The starting design is a 94-residue helical minibinder that rests its first and fourth helices against a DUF4352 domain-containing protein from Gordonia. The structures here are modeled, and every effect on binding is a prediction drawn from them, not a measurement.

Target sequence: MNAPVSDGAAGSFVVTSVETGIPAVGDYFTDTAQGAYTIITVTVTNTSNHSIDFNASEQHVRDASNRVFRVDGSATSLASDGDAGWFNDINPGNSVTVRLVFDMPKGSMPATIALRASGGRPALVALQ

Starting binder sequence: NRKLEKLKKKIQKFFRDFFRNEGRIESKEELREQLEDIKRAIDEISDDEEIKRELDELMDEFDGVTNEKEFAKVFLKIFKLLKKFVKKLFKKED

Structure prediction before any mutation:
């Protein structure tokens, strides 16, 4: 965490925060977790010379029991300010910071996140 | 207050249905019908002509999208507009 992990091509990812046990997200519109939300903050940098996409729907977390969780799309968009955090176009040299929200069983421990931008391989980042 | 909560529920459903359908372009017609319901609900609660004009413009843009990238972009513009409008109405009640 807190260090760049490259996909070897177009994307560089920094995981800067992992929040667990969050019961709900949003303000005027809210989503409530079935279990508890895990919120993972990632900065994505386009290190290529062409535009790339970072789509929340392509990101997933594994817990300590090797269960796989895909992002909760509506919760992710509600946790983001301004831009939805769901679909991000990133121009060359630019960065975006997104909050990815996962609905995980209470007490589960997020272990790794697989991060992917368009045109790249998945980058695996340890969360503990 | 009841009308505002009804409007919020329609907007929430519109928002959640986009993600339930994984943002696929095939959901466009279903979501378009929900936008008409939202527009009618706004008409029942507000005389704000600016929001109605802005929503009409985005609904025209929504009708013209042909791929999932553009679909997601216009969807998020509409949600941002609707959220701003609801926030304004709650501030009036404060």
């Amino acid at each position: 965490m807190n260090a760049p992990v490259s996909d070897g091509a177009a994307g560089s990812f920094v995981v800067t925060s992992v929040e667990t046990g969050i019961p709900a997200v949003g303000d005027y519109f809210t989503d409530t977790a079935q279990g508890a939300y895990t919120i993972i903050t990632v900065t994505v940098t386009n290190t290529s010379n062409h535009s790339i996409d970072f789509n929340a729907s392509e990101q997933h977390v594994r817990d300590a029991s090797n269960r796989v969780f895909r992002v909760d799309g509506s919760a992710t968009s509600l946790a983001s300010d301004g831009d939805a955090g769901w679909f991000n176009d990133i121009n060359p040299g630019n960065s975006v910071t997104v909050r990815l929200v996962f609905d995980m069983p209470k007490g589960s421990m997020p272990a790794t996140i697989a991060l992917r931008a368009s045109g790249g391989r998945p980058a695996l980042v340890a969360l503990q | 207050n009841r009308k505002l909560e009804k409007l919020k529920k329609k907007i929430q459903k519109f928002f959640r249905d986009f993600f339930r359908n994984e943002g696929r372009i095939e959901s466009k017609e279903e979501l378009r019908e929900q936008l008409e319901d939202i527009k009618r609900a706004i008409d029942e609660i507000s005389d704000d002509e600016e929001i109605k004009r802005e929503l009409d413009e985005l609904m025209d843009e929504f009708d013209g999208v042909t791929n999932e990238k553009e679909f997601a972009k216009v969807f998020l513009k509409i949600f941002k507009l609707l959220k701003k409008f609801v926030k304004k109405l709650f501030k009036k009640e404060d």

At one end of the interface, binder residues K8, I11, Q12, F79, K83 and V86 surround F29 in a target loop, while binder K87 and F90 cover the neighboring Y28 and binder R16 pairs with target D31. In the middle, binder F15 and F19 lie against a target helix bearing G73, S74, S77 and L78, with F19 also reaching target W86. At the other end, binder K69 and K73 meet target F87 and nearby aspartates.

Each candidate carries one or more mutations of the template, the best design so far, and is compared with it. The starting design is the first template.

## Candidate 1: position 83

The binder with K83->Q is predicted to roughly match the template. Glutamine on helix 4 packs against target F29 as lysine does, which suggests that this contact needs no positive charge. The template is retained.

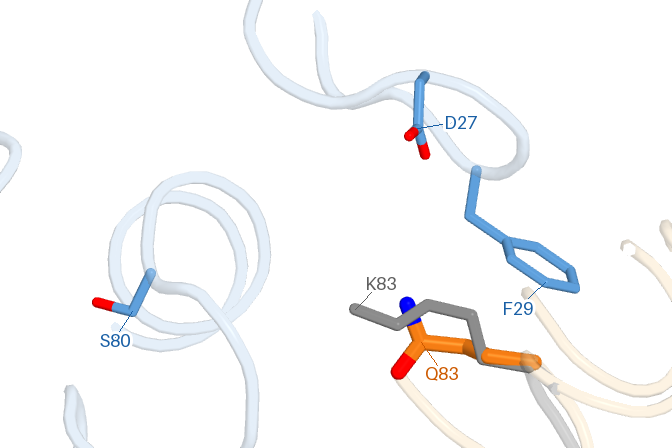
K83->Q near target D27, F29 and S80, with the old side chain gray, the new one orange and target residues blue. Each close-up shows one of several predicted models, with close polar atoms joined by dashes; the discussion ignores those that don't recur across predictions.

## Candidate 2: positions 11, 12 and 69

With I11->W/Q12->I/K69->W, the modeled complex weakens sharply. In the template, I11 and Q12 touch target F29, Q12 hydrogen-bonds to the backbone of target T30, and K69 forms salt bridges with target D53 and D89. Isoleucine cannot make that side-chain hydrogen bond, nor tryptophan those salt bridges. However, the candidate has no reliable placement on the target, so its contacts cannot be read and no single mutation can be blamed. All three are discarded.

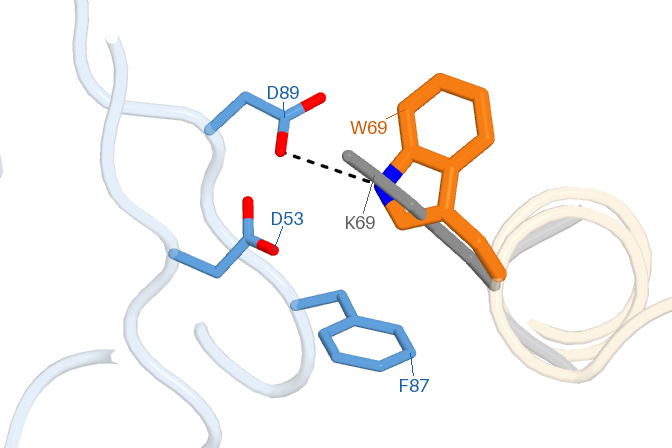
K69->W beside target D53, F87 and D89.

## Candidate 3: positions 8, 73 and 76

Predicted affinity for K8->N/K73->V/L76->Y is reduced. On helix 4, tyrosine reaches well beyond leucine's contact with target A84, packing against target S77, G82, G85 and W86 and hydrogen-bonding to S77 and the W86 backbone. Meanwhile, N8 loses lysine's hydrogen bond to the target Y28 backbone, and V73 gives up both target F87 and the salt bridge to D89. The losses may outweigh the gain, but the effects are not separated. The template stands.

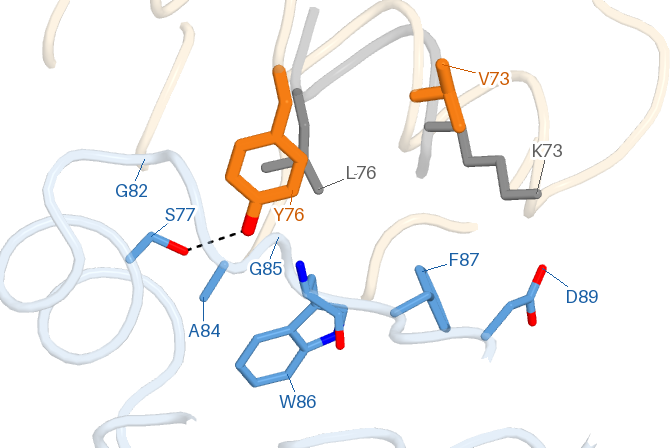
L76->Y and K73->V among target S77, G82, W86, F87 and D89.

## Candidate 4: positions 69, 73 and 83

Against this target, K69->Y/K73->Y/K83->A makes for a worse predicted binder. Y69 still packs on target F87, Y73 only grazes it, and A83 stays against target F29. The salt bridges to target D53 and D89 disappear, so leaving this acidic patch without its lysines is a plausible cause. None of these mutations is kept.

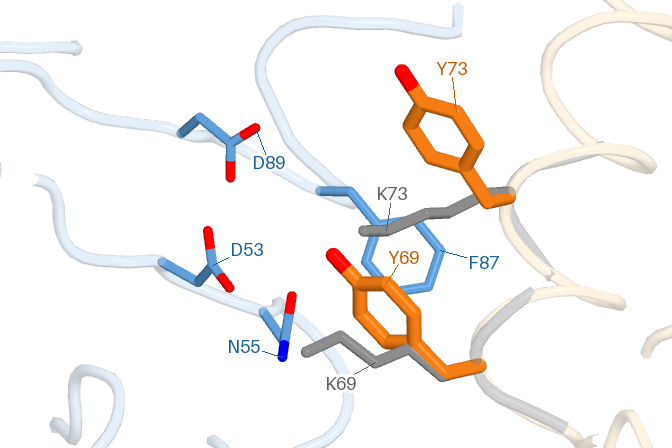
K69->Y and K73->Y near target D53, F87 and D89, with the old binder superimposed on the new pose.

## Candidate 5: position 11

The binder with I11->Y is expected to underperform the template. Tyrosine keeps isoleucine's contact with target F29, but along helix 1, Q12 loses its packing on that ring and F15 loses target S74 and S77. Although helix 4 gains contacts, the larger side chain seems to unsettle its neighbors. I11 stays.

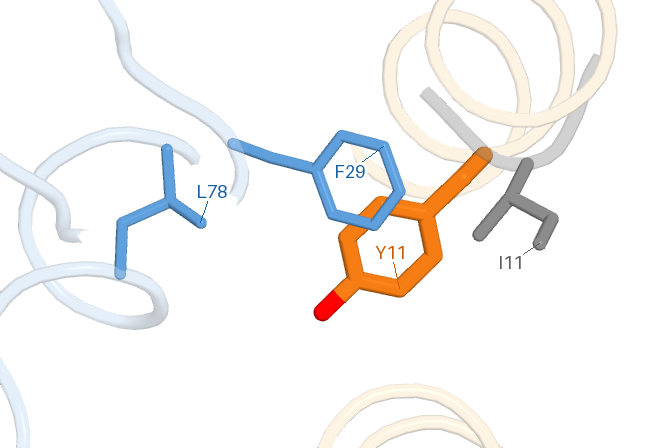
I11->Y beside target F29 and L78.

## Candidate 6: positions 12, 15 and 19

Owing to Q12->F/F15->Y/F19->L, the complex is predicted to weaken greatly. These mutations alter one face of helix 1, removing the side chain that bonds to target T30 and replacing both phenylalanines on the target helix. The model finds no dependable binding arrangement, leaving the individual effects unresolved. The template is unchanged.

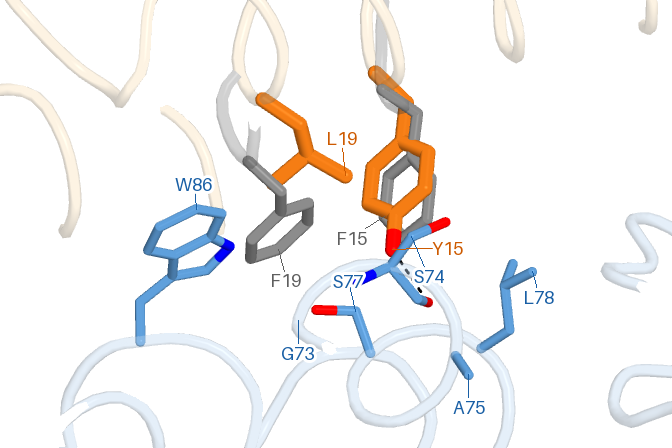
F15->Y and F19->L near target G73, S74, S77, L78 and W86.

## Candidate 7: position 12

Predicted affinity for Q12->H is improved. Histidine preserves the packing on target F29 and trades glutamine's hydrogen bond to the T30 backbone for one to target D31. Its ring offers both a flat surface and a polar nitrogen, which probably suits a site between an aromatic and an acidic residue. Elsewhere, binder K83 gains a salt bridge to target D27, while R16 loses its bond to T30. This candidate becomes the template.

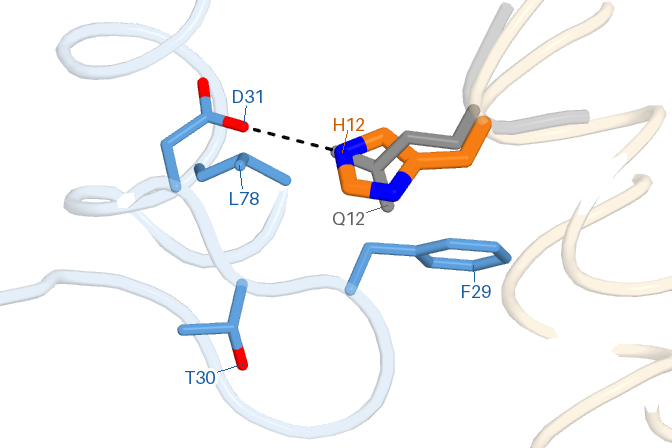
Q12->H beside target F29, T30 and D31.

## Candidate 8: position 15

F15->L makes for a better binder in the model. Leucine keeps phenylalanine's contacts with target S74 and L78 but not S77, and binder H12 now also packs against target T30. Some other contacts lapse, including the salt bridge from binder K69 to target D89. The contacts alone do not explain the gain, though a smaller hydrophobic group may sit more comfortably on the target helix. L15 joins H12 in the template.

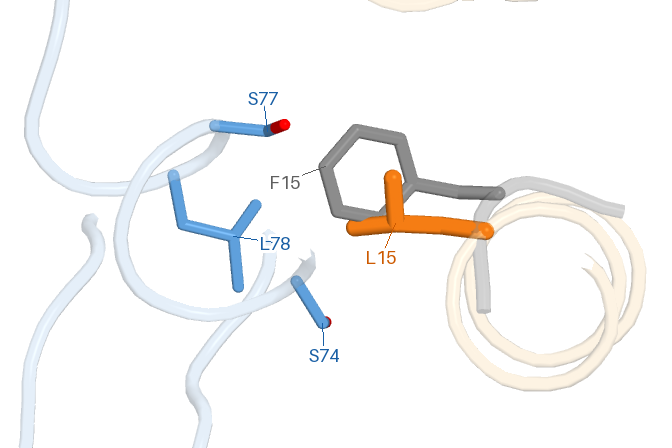
F15->L against target S74, S77 and L78.

## Candidate 9: position 18

The binder with F18->L falls short of the template in predicted binding. Neither side chain has a persistent target contact at this helix 1 position, and the only difference is the return of the salt bridge between binder K69 and target D89. That does not account for the decline; the ring may help support the binder's own fold. F18 is retained.

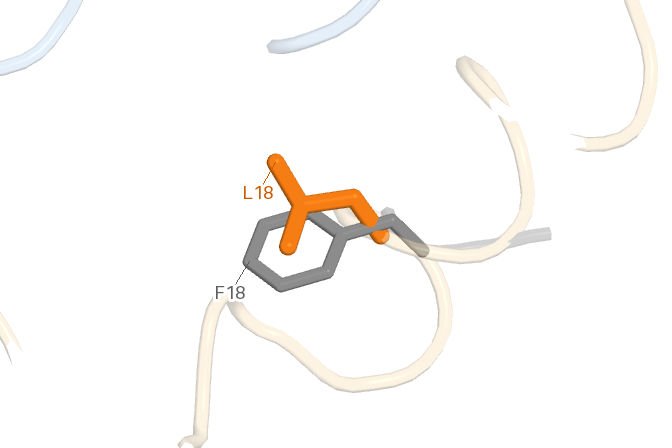
F18->L, with no target residue close enough to be drawn.

## Candidate 10: position 76

With L76->F, the modeled complex holds about as well as before. In the current template, leucine touches target W86 and F87, whereas phenylalanine touches only W86. Binder L15 gains target S77, and binder K80 loses a salt bridge to target D83. The ring alone brings no evident advantage, and the template keeps L76.

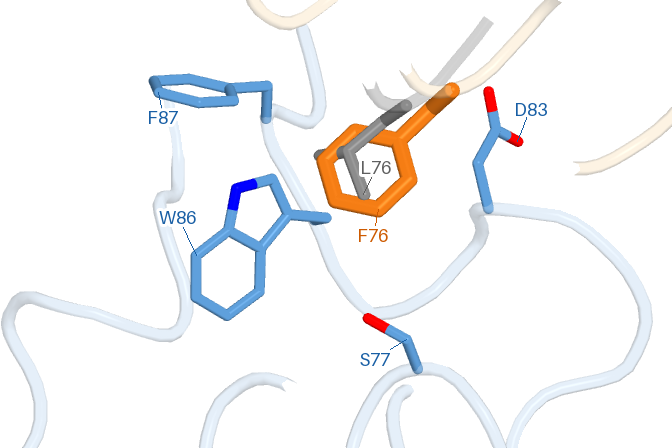
L76->F near target S77, D83, W86 and F87.

## Candidate 11: position 19

Expected affinity for F19->I is compromised. Isoleucine meets the same target residues, G73, S74 and W86, but nearby packing shifts: among other changes, binder L15 loses target S74 and binder L76 loses target W86. A branched side chain may cover this surface less well than a flat ring. The template keeps F19.

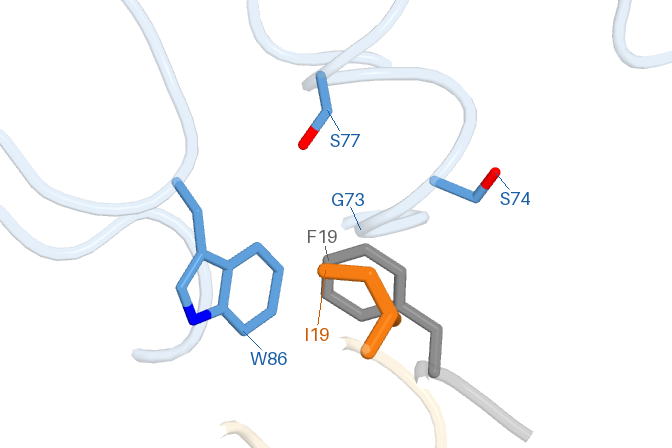
F19->I against target G73, S74 and W86.

## Candidate 12: position 87

Against the target, K87->R leaves predicted binding essentially unchanged. Arginine, late in helix 4, packs on target Y28 just as lysine does. Either long, basic side chain appears adequate, and the mutation is not adopted.

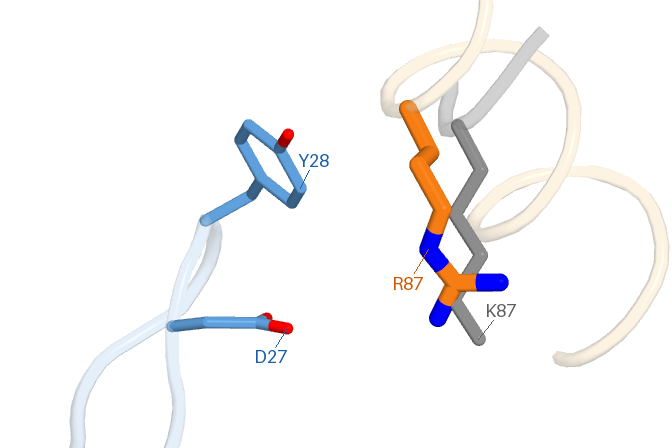
K87->R beside target D27 and Y28.

## Candidate 13: position 19

The binder with F19->L is predicted to fall far below the template. Leucine still touches target G73, S74 and W86; elsewhere, binder H12 loses target T30 and L15 gains target S77. Such small changes do not explain so large a drop. Together with the isoleucine result, it suggests that hydrophobicity is not enough here and that the ring's size or shape matters. F19 stays.

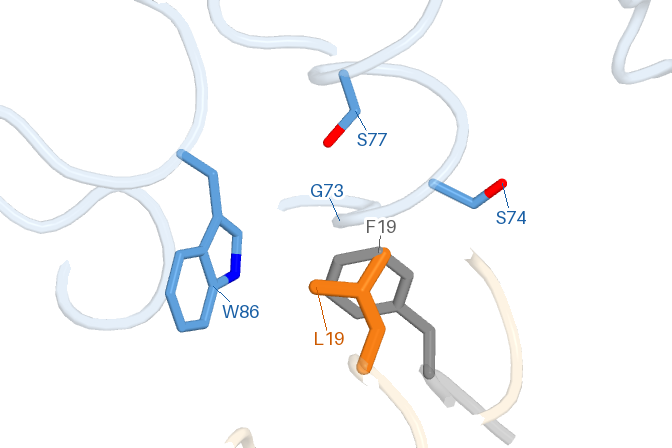
F19->L against target G73, S74 and W86.

## Candidate 14: positions 72, 76 and 90

Owing to A72->M/L76->F/F90->M, the modeled complex strengthens. On helix 4, M72 extends alanine's contact with target F87 to include W86. F76 leaves F87 but spreads across target S77, G82, D83 and W86. M90 takes over the packing on target Y28, and binder F79 regains target F29. Since L76->F alone makes little difference, the gain presumably needs one or both methionines, perhaps through M72 and F76 enclosing W86 together. All three mutations enter the template.

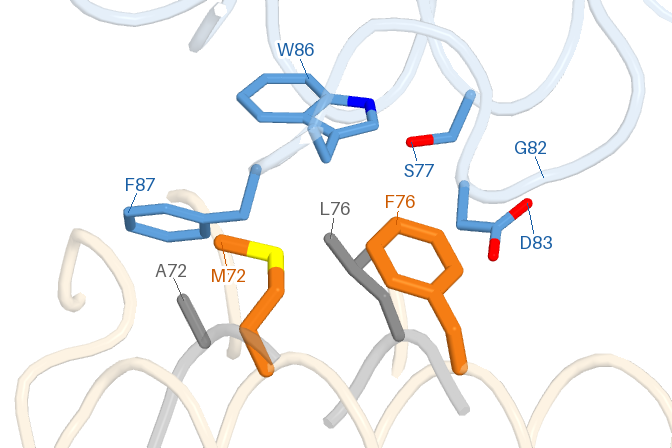
L76->F and A72->M among target S77, G82, D83, W86 and F87.

## Candidate 15: position 15

Predicted affinity for L15->S is lower. Serine loses leucine's contact with target L78 and only brushes S74 and S77. Binder F76 also loses target G82, and F79 loses target F29. Leucine does better than both phenylalanine and serine, implying that this site favors a hydrophobic side chain of intermediate size. L15 is kept.

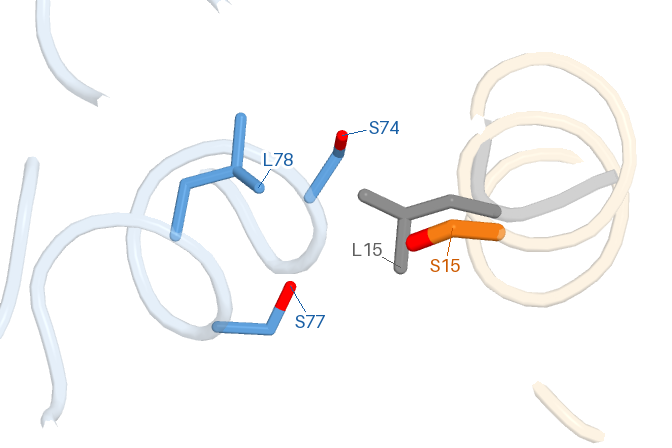
L15->S near target S74, S77 and L78.

## Candidate 16: positions 15, 19 and 69

L15->S/F19->Y/K69->N makes for a much worse predicted binder. Y19 preserves the ring's contacts and adds packing and a hydrogen bond to target S77. However, S15 scarcely reaches target S74, and N69 loses the salt bridges to target D53 and D89 while only skimming F87. The drop exceeds that for L15->S alone, but the added cost cannot be divided between the other two mutations. The template stands.

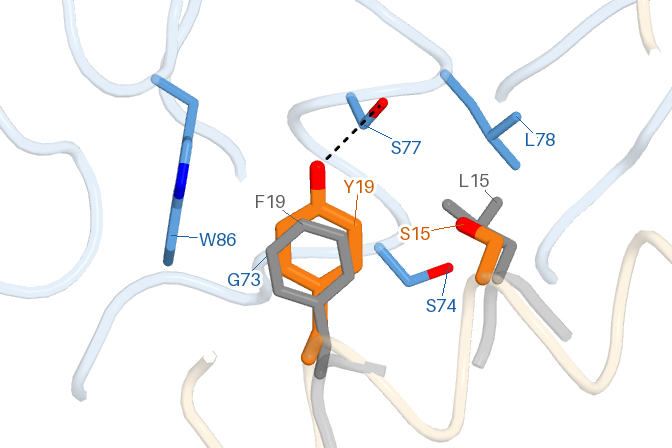
F19->Y and L15->S near target G73, S74, S77, L78 and W86.

## The final design

The best design is candidate 14, which carries Q12->H/F15->L/A72->M/L76->F/F90->M. It is predicted to bind far better than the starting design, and its interface is modeled with confidence.

Final binder sequence: NRKLEKLKKKIHKFLRDFFRNEGRIESKEELREQLEDIKRAIDEISDDEEIKRELDELMDEFDGVTNEKEFMKVFFKIFKLLKKFVKKLMKKED

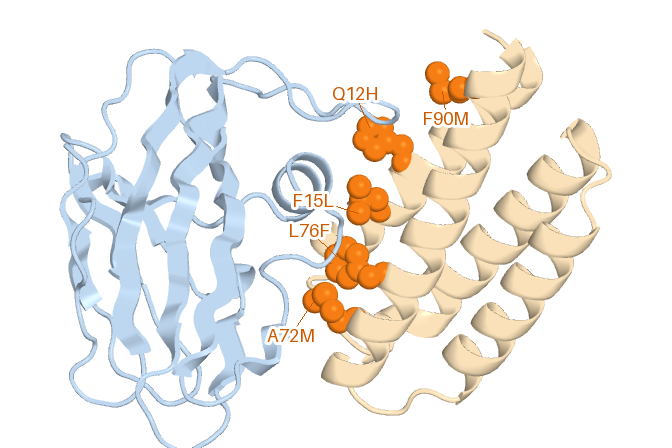
The final complex, with the target pale blue, the binder pale orange and the side chains that differ from the start shown as orange spheres.

## What this target wants

The predictions favor a binder that surrounds target Y28 and F29, covers the helix from G73 to L78, and packs around W86 and F87. On binder helix 1, they favor compact isoleucine at 11, histidine at 12 to reach both target F29 and D31, leucine at 15, and phenylalanine at 18 and 19. On helix 4, they favor M72 and F76 around target W86 and M90 on target Y28, a benefit seen only as a set.

The modeled interface also pairs binder R16 with target D31, K69 with D53 and D89, and K80 with D83. Every candidate that replaces K69 fares worse, though always with other mutations present. Binder position 83 tolerates glutamine, and 87 tolerates arginine.

The predictions argue against bulky aromatics at 11, serine at 15, leucine at 18, and stripping the lysines that face the target's aspartates. The costliest single mutation is leucine at 19, where isoleucine also falls short even though both touch the same target residues as phenylalanine.